Biochemist: The target is the UPF0235 protein DCY54_05825 from Chlamydiota, or possibly one domain of it. The binder is a nanobody, numbered sequentially rather than by an antibody scheme.

Target sequence: MTILVVKVTAQASHHSFVSWDQKMLRVRLKAAPEKGQANAALLIYLSRMLGIPRQAIEMTRGHTSRVKYLKIDGVSREALSERIEKSLSLESHQK

Starting design: QVQLVESGGGLVQPGRSLRLSCAASGYTLSNEGLAWYRQAPGKQRELVASITTYGLALYADSVKGRFTISRDNGKNTVYLQMNSLKPEDTAVYYCNVLAYNYWGQGTQVTVSS

Backbone model:
Amino acid sequence: MTILVVKVTAQASHHSFVSWDQKMLRVRLKAAPEKGQANAALLIYLSRMLGIPRQAIEMTRGHTSRVKYLKIDGVSREALSERIEKSLSLESHQK
Amino acid sequence: QVQLVESGGGLVQPGRSLRLSCAASGYTLSNEGLAWYRQAPGKQRELVASITTYGLALYADSVKGRFTISRDNGKNTVYLQMNSLKPEDTAVYYCNVLAYNYWGQGTQVTVSS
């Protein structure tokens, strides 16, 4: 079990990973900021970007905050960090 | 209706190769993370490989270096190339869309002398 801390900026023009400092992943989401829509969009987006089954990602804290705490099953912290870094690198090169 | 159809399984000898395919209908895979799982009799289903929407491939330790996941968005299809097959790879293999609960019916792979 690994905890991922994510800071979310909603109402962006598109979904993107912004930065990773080994402690907090910053993301932008296209979704509206309220009533769980941003939360659902976040989990779907992370599943797609990090190759993690959606059902292995659970938001345990921060449902109404811009800072979210996610429990991730089946992925070590080291593996998760590597995937985040790879995803940031691939997004940067696709610009 | 969303359908995922796996194919390419069979009976092969140890050390041989198989290529599995999973074609989708009623759903476009191009922006999805995709996965292959397997389940041997009496065991829990396990994640074998996944591929992110940007093409980053991820593998279970037991198959790393032997299996390759890939995607062809133009054919709405995900593949699993399985090389150097071992008897312990014997299982039903399923494809899955990671962000949703879309599953195929599976294809049997049997590796035996």
């Amino acid at each position: 079990m690994t905890i991922l801390v994510v800071k979310v900026t909603a109402q962006a023009s598109h979904h993107s990973f912004v930065s990773w400092d080994q402690k907090m992943l910053r993301v932008r989401l296209k979704a509206a900021p309220e009533k769980g829509q941003a939360n659902a969009a976040l989990l779907i987006y992370l599943s797609r970007m990090l190759g993690i089954p959606r059902q292995a990602i659970e938001m345990t804290r921060g449902h109404t905050s811009r800072v979210k705490y996610l429990k991730i099953d089946g992925v070590s912290r080291e593996a998760l960090s590597e995937r985040i870094e790879k995803s940031l690198s691939l997004e940067s090169h696709q610009k | 209706q969303v359908q995922l159809v796996e194919s390419g399984g069979g009976l092969v000898q140890p050390g041989r190769s198989l290529r599995l395919s999973c074609a989708a209908s009623g759903y476009t895979l191009s922006n999805e993370g995709l996965a292959w799982y397997r389940q041997a009799p009496g065991k829990q289903r396990e994640l074998v490989a996944s591929i992110t929407t940007y093409g980053l491939a991820l593998y279970a330790d037991s198959v790393k270096g032997r299996f390759t996941i890939s995607r062809d968005n133009g054919k709405n299809t995900v593949y699993l190339q399985m090389n150097s097959l071992k008897p312990e790879d014997t299982a039903v293999y399923y494809c899955n869309v990671l962000a949703y609960n879309y599953w195929g019916q599976g294809t049997q792979v049997t590796v035996s002398s």

How does the nanobody sit?

Structural biologist: All the structures and effects I describe are computed predictions, and real binding may differ. The nanobody straddles a short target loop, G51 to P53, and the helices around it. In CDR1, E32 forms a salt bridge with target R48.

In CDR2, S50 and T53 hydrogen-bond to the backbone of target G51 and R48, respectively, while T52 rests on target M49 and L50. Binder Y54 lies against target M49, L90, E91 and Q94, L56 against target K86, and L58 against target G51 and R83.

In CDR3, L98 covers the target loop and makes backbone hydrogen bonds with target S47 and R54. Binder A99 and Y100 meet target I44.

Biochemist: The first mutant carries S30A and G55S, at binder positions with no lasting target contact. Can you tell me if it is a weaker binder?

Structural biologist: Not weaker; predicted to be stronger, in fact. Neither new residue holds a contact either, so the contacts don't explain the gain. This becomes the parent sequence, on which further mutations are made.

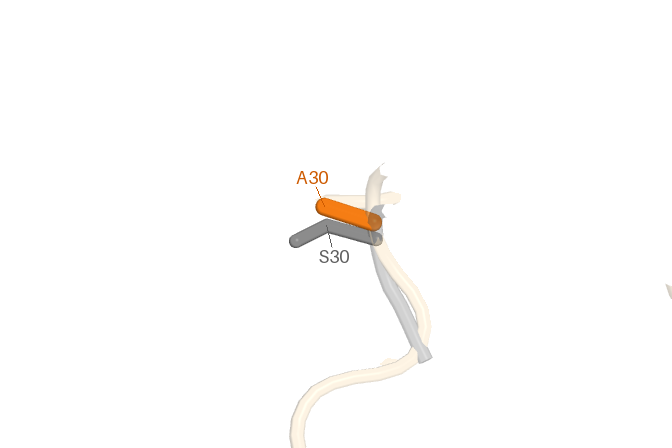
The S30A site has no target residue near enough to draw; close-ups show old side chains in gray, new ones in orange and target residues in blue. These views use one predicted model apiece and draw its polar contacts as dashes; the text follows the consensus of the predictions, so the two can differ.

Biochemist: Binder T53 shares a backbone hydrogen bond with target R48. Suppose T53V were present. Would the binder be poorer?

Structural biologist: No, it should be about as good as before. Valine keeps that bond, which needs no particular side chain, and leans on target R48 and M49. Binder N31 adds a backbone hydrogen bond to R48, but with no clear benefit, the parent sequence stays.

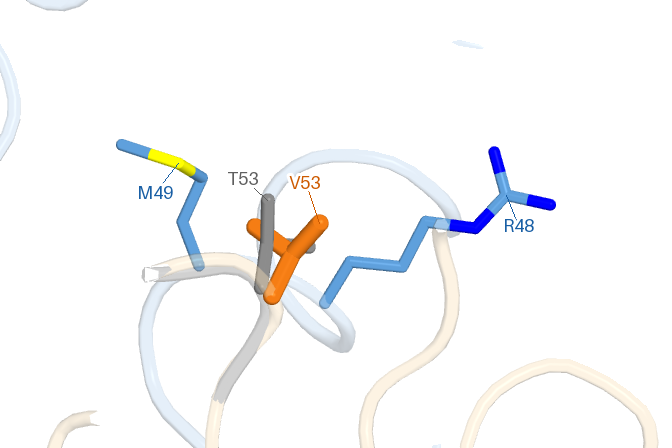
T53V beside target R48 and M49.

Biochemist: Binder N31 and G33 graze target R48, Y54 covers the patch around target M49 and L90, and A99 meets target I44. Would N31K, G33N, Y54N and A99P together hurt binding?

Structural biologist: Yes, they're predicted to hurt badly. No reliable bound arrangement emerges. Losing the nonpolar surface of Y54 could contribute, but I can't separate the four mutations.

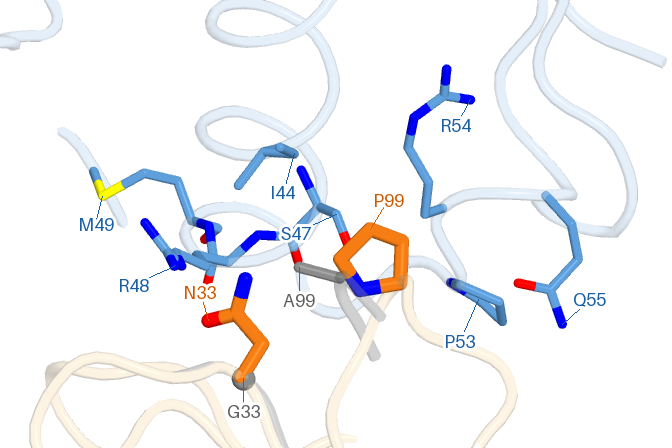
A99P and G33N overlaid on the parent's pose, near target residues including I44, S47 and R48.

Biochemist: Binder S50 bonds to the backbone of target G51, and Y54 lies on that same patch. In the model, does S50G with Y54R tighten or loosen the complex?

Structural biologist: It loosens the modelled complex greatly, leaving the nanobody's placement uncertain. Glycine removes a hydrogen-bonding hydroxyl, and arginine brings charge to a partly hydrophobic surface. Either might be responsible.

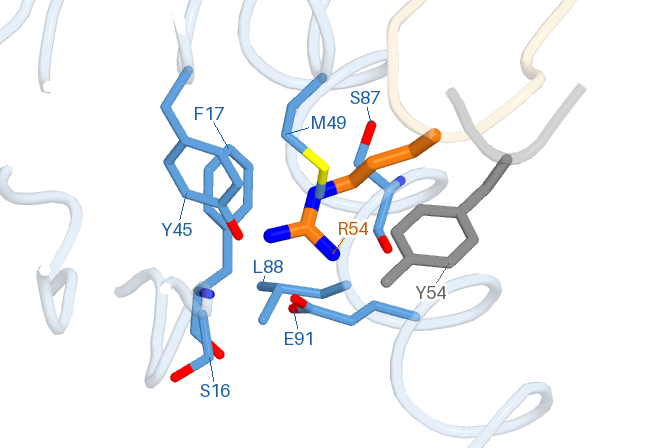
Y54R overlaid on the parent's pose, near target residues including M49, S87 and E91.

Biochemist: Binder A99 touches target I44. If A99T went in, would the complex be more or less stable?

Structural biologist: Less stable, by prediction. Threonine still touches I44, and binder L47 gains contact with target P53, but binder Y100 loses its packing against target I44 and a hydrogen bond to target R48. The branched side chain may be nudging CDR3 out of place.

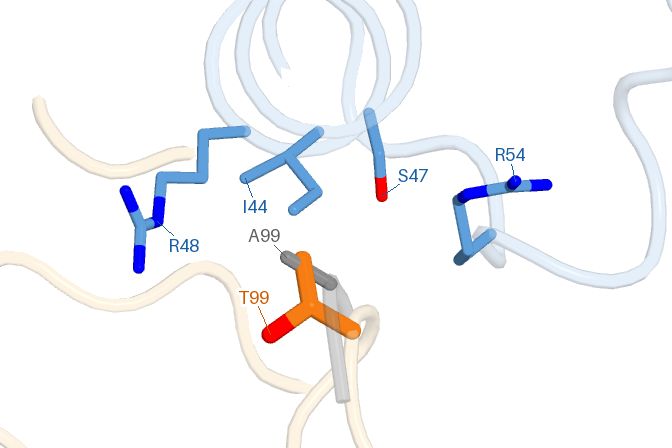
A99T among target I44, S47, R48 and R54.

Biochemist: Binder T53 and Y100 both hydrogen-bond to target R48, and Y100 also meets target I44. I was wondering whether T53E with Y100T makes a weaker binder.

Structural biologist: Yes, a far weaker one is predicted, with no dependable docking. Glutamate near an arginine might look attractive, but it doesn't rescue this pair, and I can't tell which mutation does the damage.

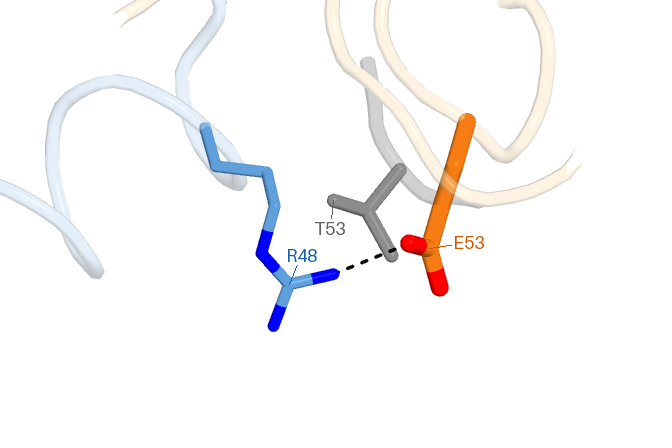
T53E beside target R48.

Biochemist: Binder L56 rests against target K86. Suppose it became proline, in L56P. Would that be a poorer binder?

Structural biologist: Yes, a much poorer one in the model, which can't settle on a complex. Proline probably gives up leucine's packing along the lysine's hydrocarbon stem, and its constrained backbone may distort CDR2.

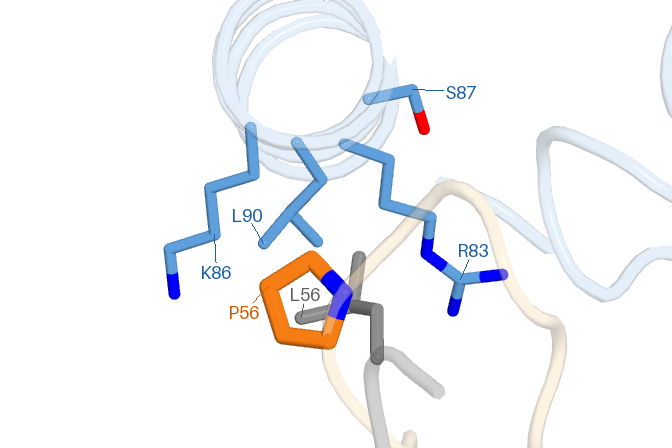
L56P overlaid on the parent's pose, with target R83, K86, S87 and L90.

Biochemist: Binder G33 only brushes target R48. Would G33Y hurt how the nanobody sticks?

Structural biologist: Yes, it's predicted to hurt severely, and no convincing bound position remains. A large ring probably cannot fit where glycine sits. Making little contact doesn't mean a residue has room to grow.

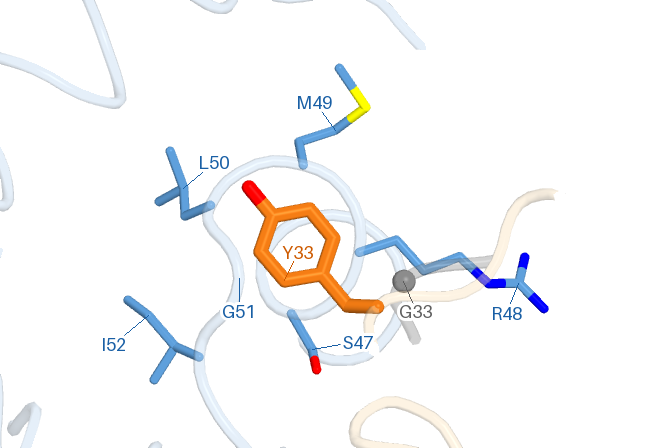
G33Y beside the target stretch from S47 to I52.

Biochemist: Take those two binder positions, G33 by target R48 and L56 on target K86. Does G33Q with L56M tighten or loosen the modelled complex?

Structural biologist: It loosens it greatly, and the predicted placement is unreliable. Methionine is a fairly mild replacement for leucine, so given G33Y I suspect the glutamine, though this pair doesn't isolate it.

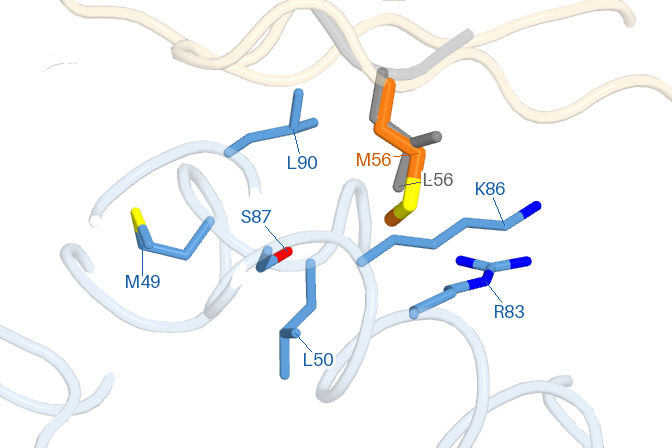
L56M overlaid on the parent's pose, near target residues including K86, S87 and L90.

Biochemist: In CDR2, T52 touches target M49 and L50, T53 bonds to target R48, Y54 covers the M49 and L90 patch, and L56 meets target K86. With T52V, T53V, Y54P and L56V, would the complex be more or less stable?

Structural biologist: Far less stable, the model suggests. V52 shifts to target G51, P54 keeps only target L90, and V53 and V56 make just glancing contact. Binder S50 loses its bond to G51, although N101 gains one to target Q55. The altered loop probably covers the helices too thinly.

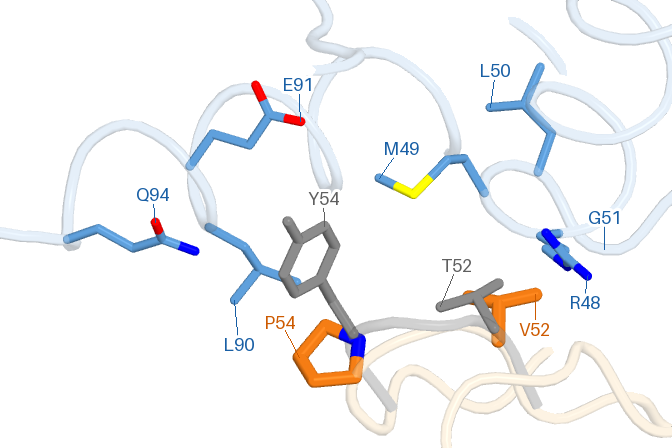
Y54P and T52V with target residues including M49, G51 and L90.

Biochemist: Binder Y27 skims target R48, and T52 sits on target M49 and L50. Do Y27I and T52K make the binder weaker?

Structural biologist: Yes, far weaker in the prediction, with no trustworthy complex to inspect. A long, charged lysine may fit poorly against those nonpolar residues, but Y27I could also contribute.

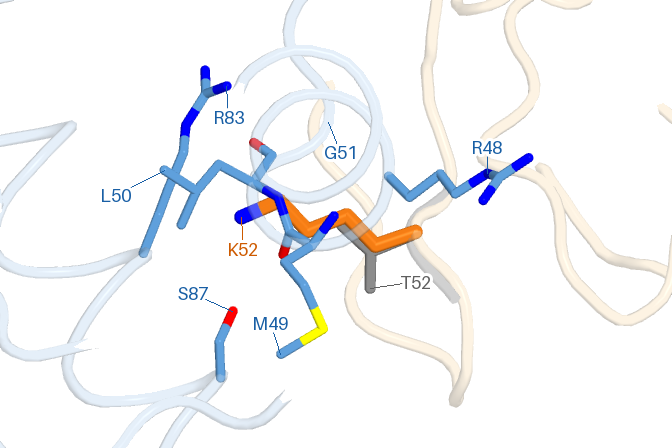
T52K overlaid on the parent's pose, near target residues including M49, L50 and R83.

Biochemist: Binder Y54 touches target M49, L90, E91 and Q94. Suppose Y54L were present. Would the binder become poorer?

Structural biologist: No, it's expected to be a better one. Leucine keeps target M49, L90 and E91, and trades Q94 for S87. Binder N101 gains a hydrogen bond to target Q55, while S50 loses its bond to target G51. A compact hydrophobic side chain may nestle between the helices better than the ring does. Y54L joins S30A and G55S in the parent sequence.

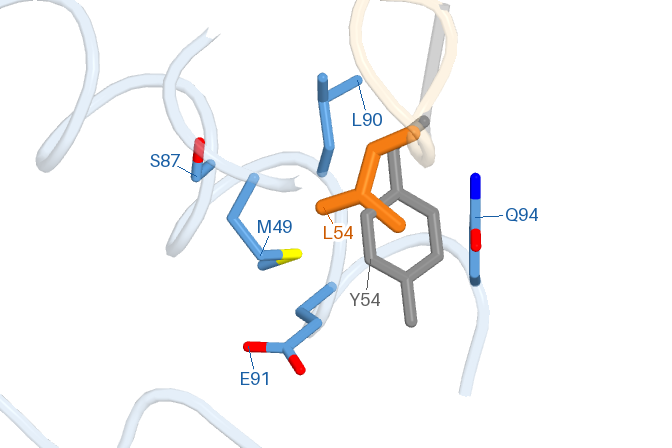
Y54L among target M49, S87, L90, E91 and Q94.

Biochemist: Binder E32 pairs with target R48, L54 fills that site between helices, L56 meets target K86, and L98 covers target G51 to P53. Would E32P, L54I, L56F and L98S hurt binding?

Structural biologist: Yes, they're predicted to hurt a great deal, and the nanobody has no clear seat. Removing the salt bridge and the leucine over the loop at once is a plausible cause, but no single mutation can be blamed.

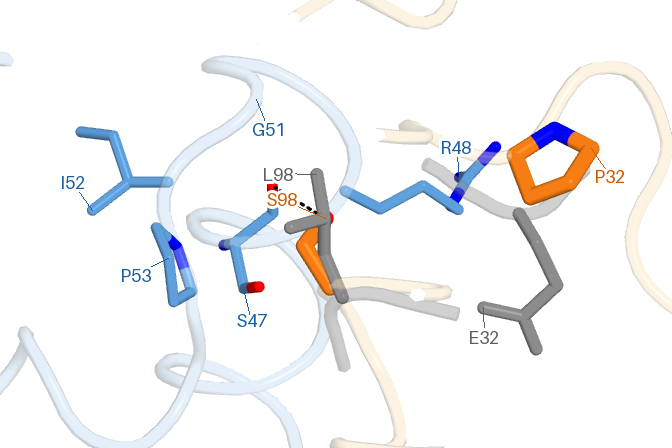
L98S and E32P with target S47, R48, G51, I52 and P53.

Biochemist: Binder T53 now touches target R48 and M49, A57 has no stable contact, L58 meets target R83, and Y100 meets target I44. In the model, do T53V, A57G, L58F and Y100P tighten or loosen the complex?

Structural biologist: They tighten the modelled complex, and all four enter the parent sequence. V53 and F58 keep their predecessors' contacts, while P100 makes no lasting one. Binder N31 gains a backbone hydrogen bond to target R48, S50 bonds to target G51 again and presses against it, and N101 lets go of target Q55. The loops may be seating better overall. T53V alone made little difference earlier, so the credit stays with the combination.

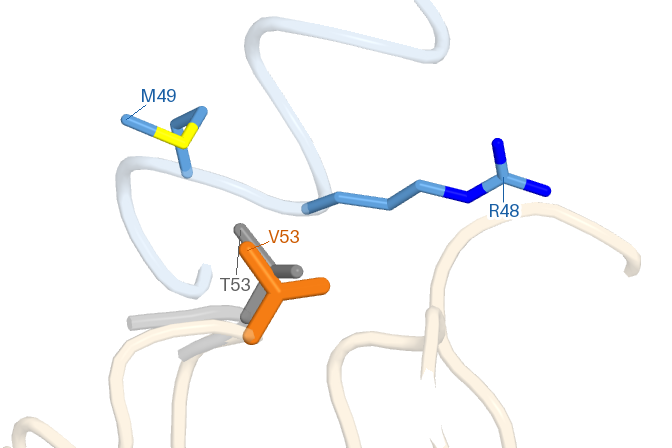
T53V with target R48 and M49.

Biochemist: Binder E32 still pairs with target R48, and L56 now touches target K86 and L90. If E32Y and L56N went in, would the complex be more or less stable?

Structural biologist: Much less stable, as computed. Y32 lies against R48 but cannot form the salt bridge, and N56 keeps K86 but not L90. Binder N31 loses its bond to R48, while A99 gains one and packs against target I44. Those gains apparently cannot replace the lost charge pairing and hydrophobic contact.

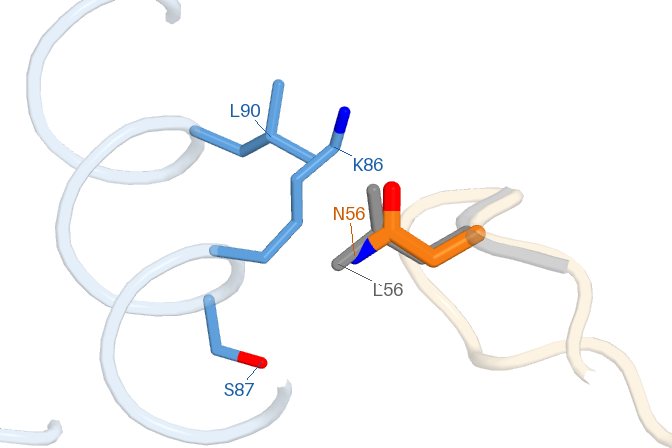
L56N beside target K86, S87 and L90.

Biochemist: Binder G33 lightly touches target R48, and T52 rests on target M49 and L50. I wonder whether G33T with T52S gives a weaker binder.

Structural biologist: Yes, it's predicted to be far weaker, despite new contacts. T33 packs against target R48 and bonds to its backbone, binder A99 also bonds to R48, and F58 reaches target L50 and G51. But S52 hardly reaches the target, and binder N31 and L98 lose their backbone bonds to target R48 and R54. Added bulk at 33 and a missing methyl at 52 may shift the whole fit.

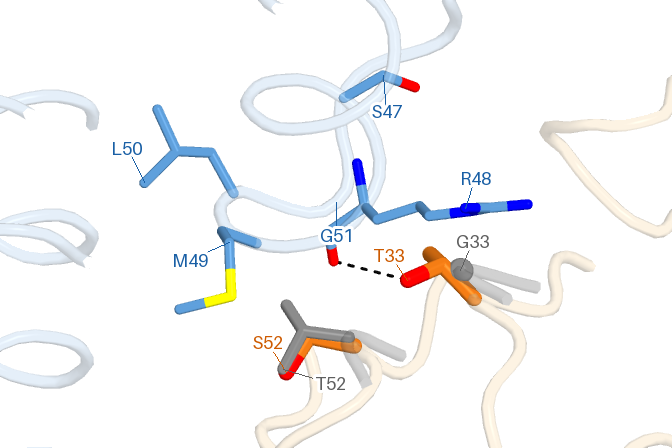
T52S and G33T beside the target stretch from S47 to G51.

Biochemist: Binder A99 now just brushes target I44, S47, R48 and R54. Suppose A99M were present. Would the binder be poorer?

Structural biologist: Yes, much poorer by prediction. Methionine packs against target I44 and R54, so the contacts alone don't explain the loss. Since threonine also did worse, I infer that this position prefers a small residue.

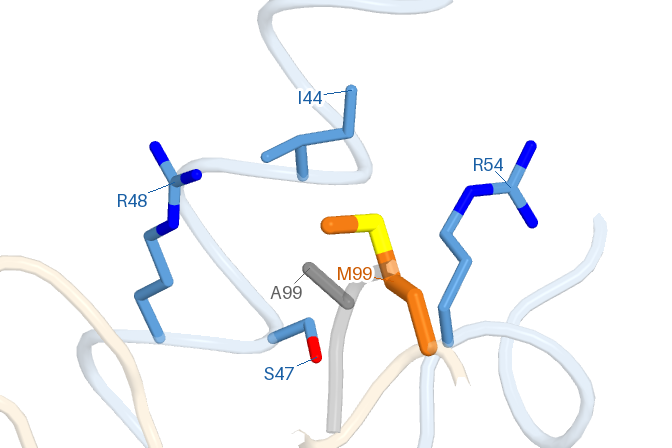
A99M among target I44, S47, R48 and R54.

Biochemist: Binder T52 lies on target M49 and L50, while L98 covers the target loop and bonds to the backbone of target R54. Would T52R with L98Y hurt how the nanobody sticks?

Structural biologist: Yes, it's expected to hurt greatly, and no credible docking results. Both mutations enlarge residues already lying against the target, so crowding at either is plausible.

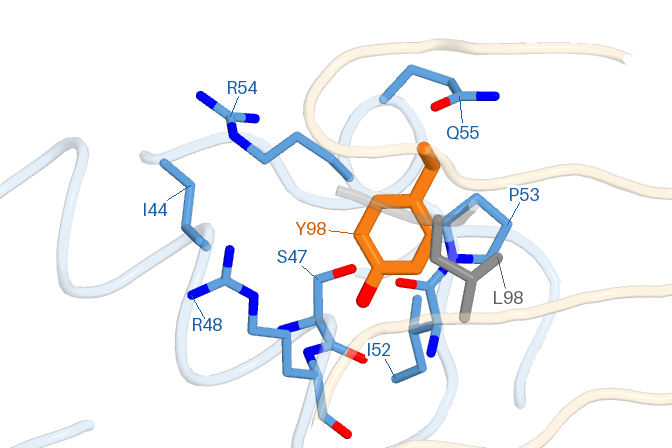
L98Y overlaid on the parent's pose, near target residues including S47, I52, P53 and R54.

Biochemist: Which design comes out best overall?

Structural biologist: The one carrying S30A, T53V, Y54L, G55S, A57G, L58F and Y100P. It is predicted to be a far better binder than the starting design, and its interface is modelled with confidence.

Final design: QVQLVESGGGLVQPGRSLRLSCAASGYTLANEGLAWYRQAPGKQRELVASITVLSLGFYADSVKGRFTISRDNGKNTVYLQMNSLKPEDTAVYYCNVLAPNYWGQGTQVTVSS

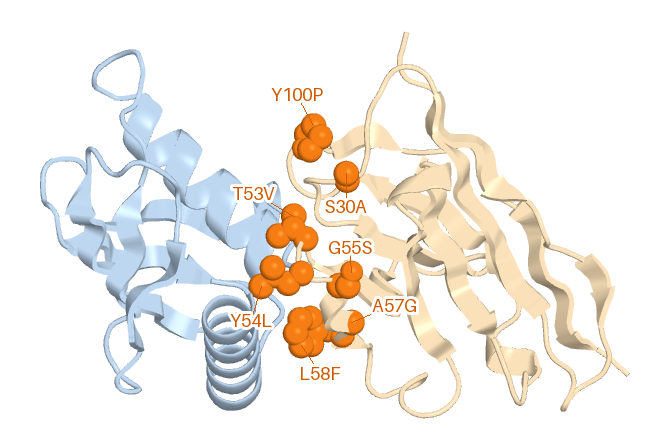
The whole final complex, with the target in pale blue, the binder in pale orange and side chains that differ from the start as orange spheres.

Biochemist: So what does this target want from a binder?

Structural biologist: The predictions favor holding target R48 with a salt bridge from binder E32 and backbone hydrogen bonds from positions 31 and 53, where 53 can be threonine or valine. Across the helices, they favor modestly sized side chains with nonpolar surface: T52 on target M49 and L50, leucine at 54 on target M49, S87 and L90, and L56 on target K86 and L90. Y54L is the only gain traced to a single mutation. Binder F58 meets target R83, S50 offers a hydroxyl to the backbone of target G51, and L98 covers the target loop while bonding to the backbone of target R54.

They also favor keeping binder G33 and A99 small and avoiding proline at 56, each supported by single mutations. Long, charged residues at 52, polar ones at 54, and replacements for E32 or L98 look unfavorable too, though that evidence comes only from combinations. Extra contacts alone are a poor guide, since several mutants gain some and are still predicted to bind worse.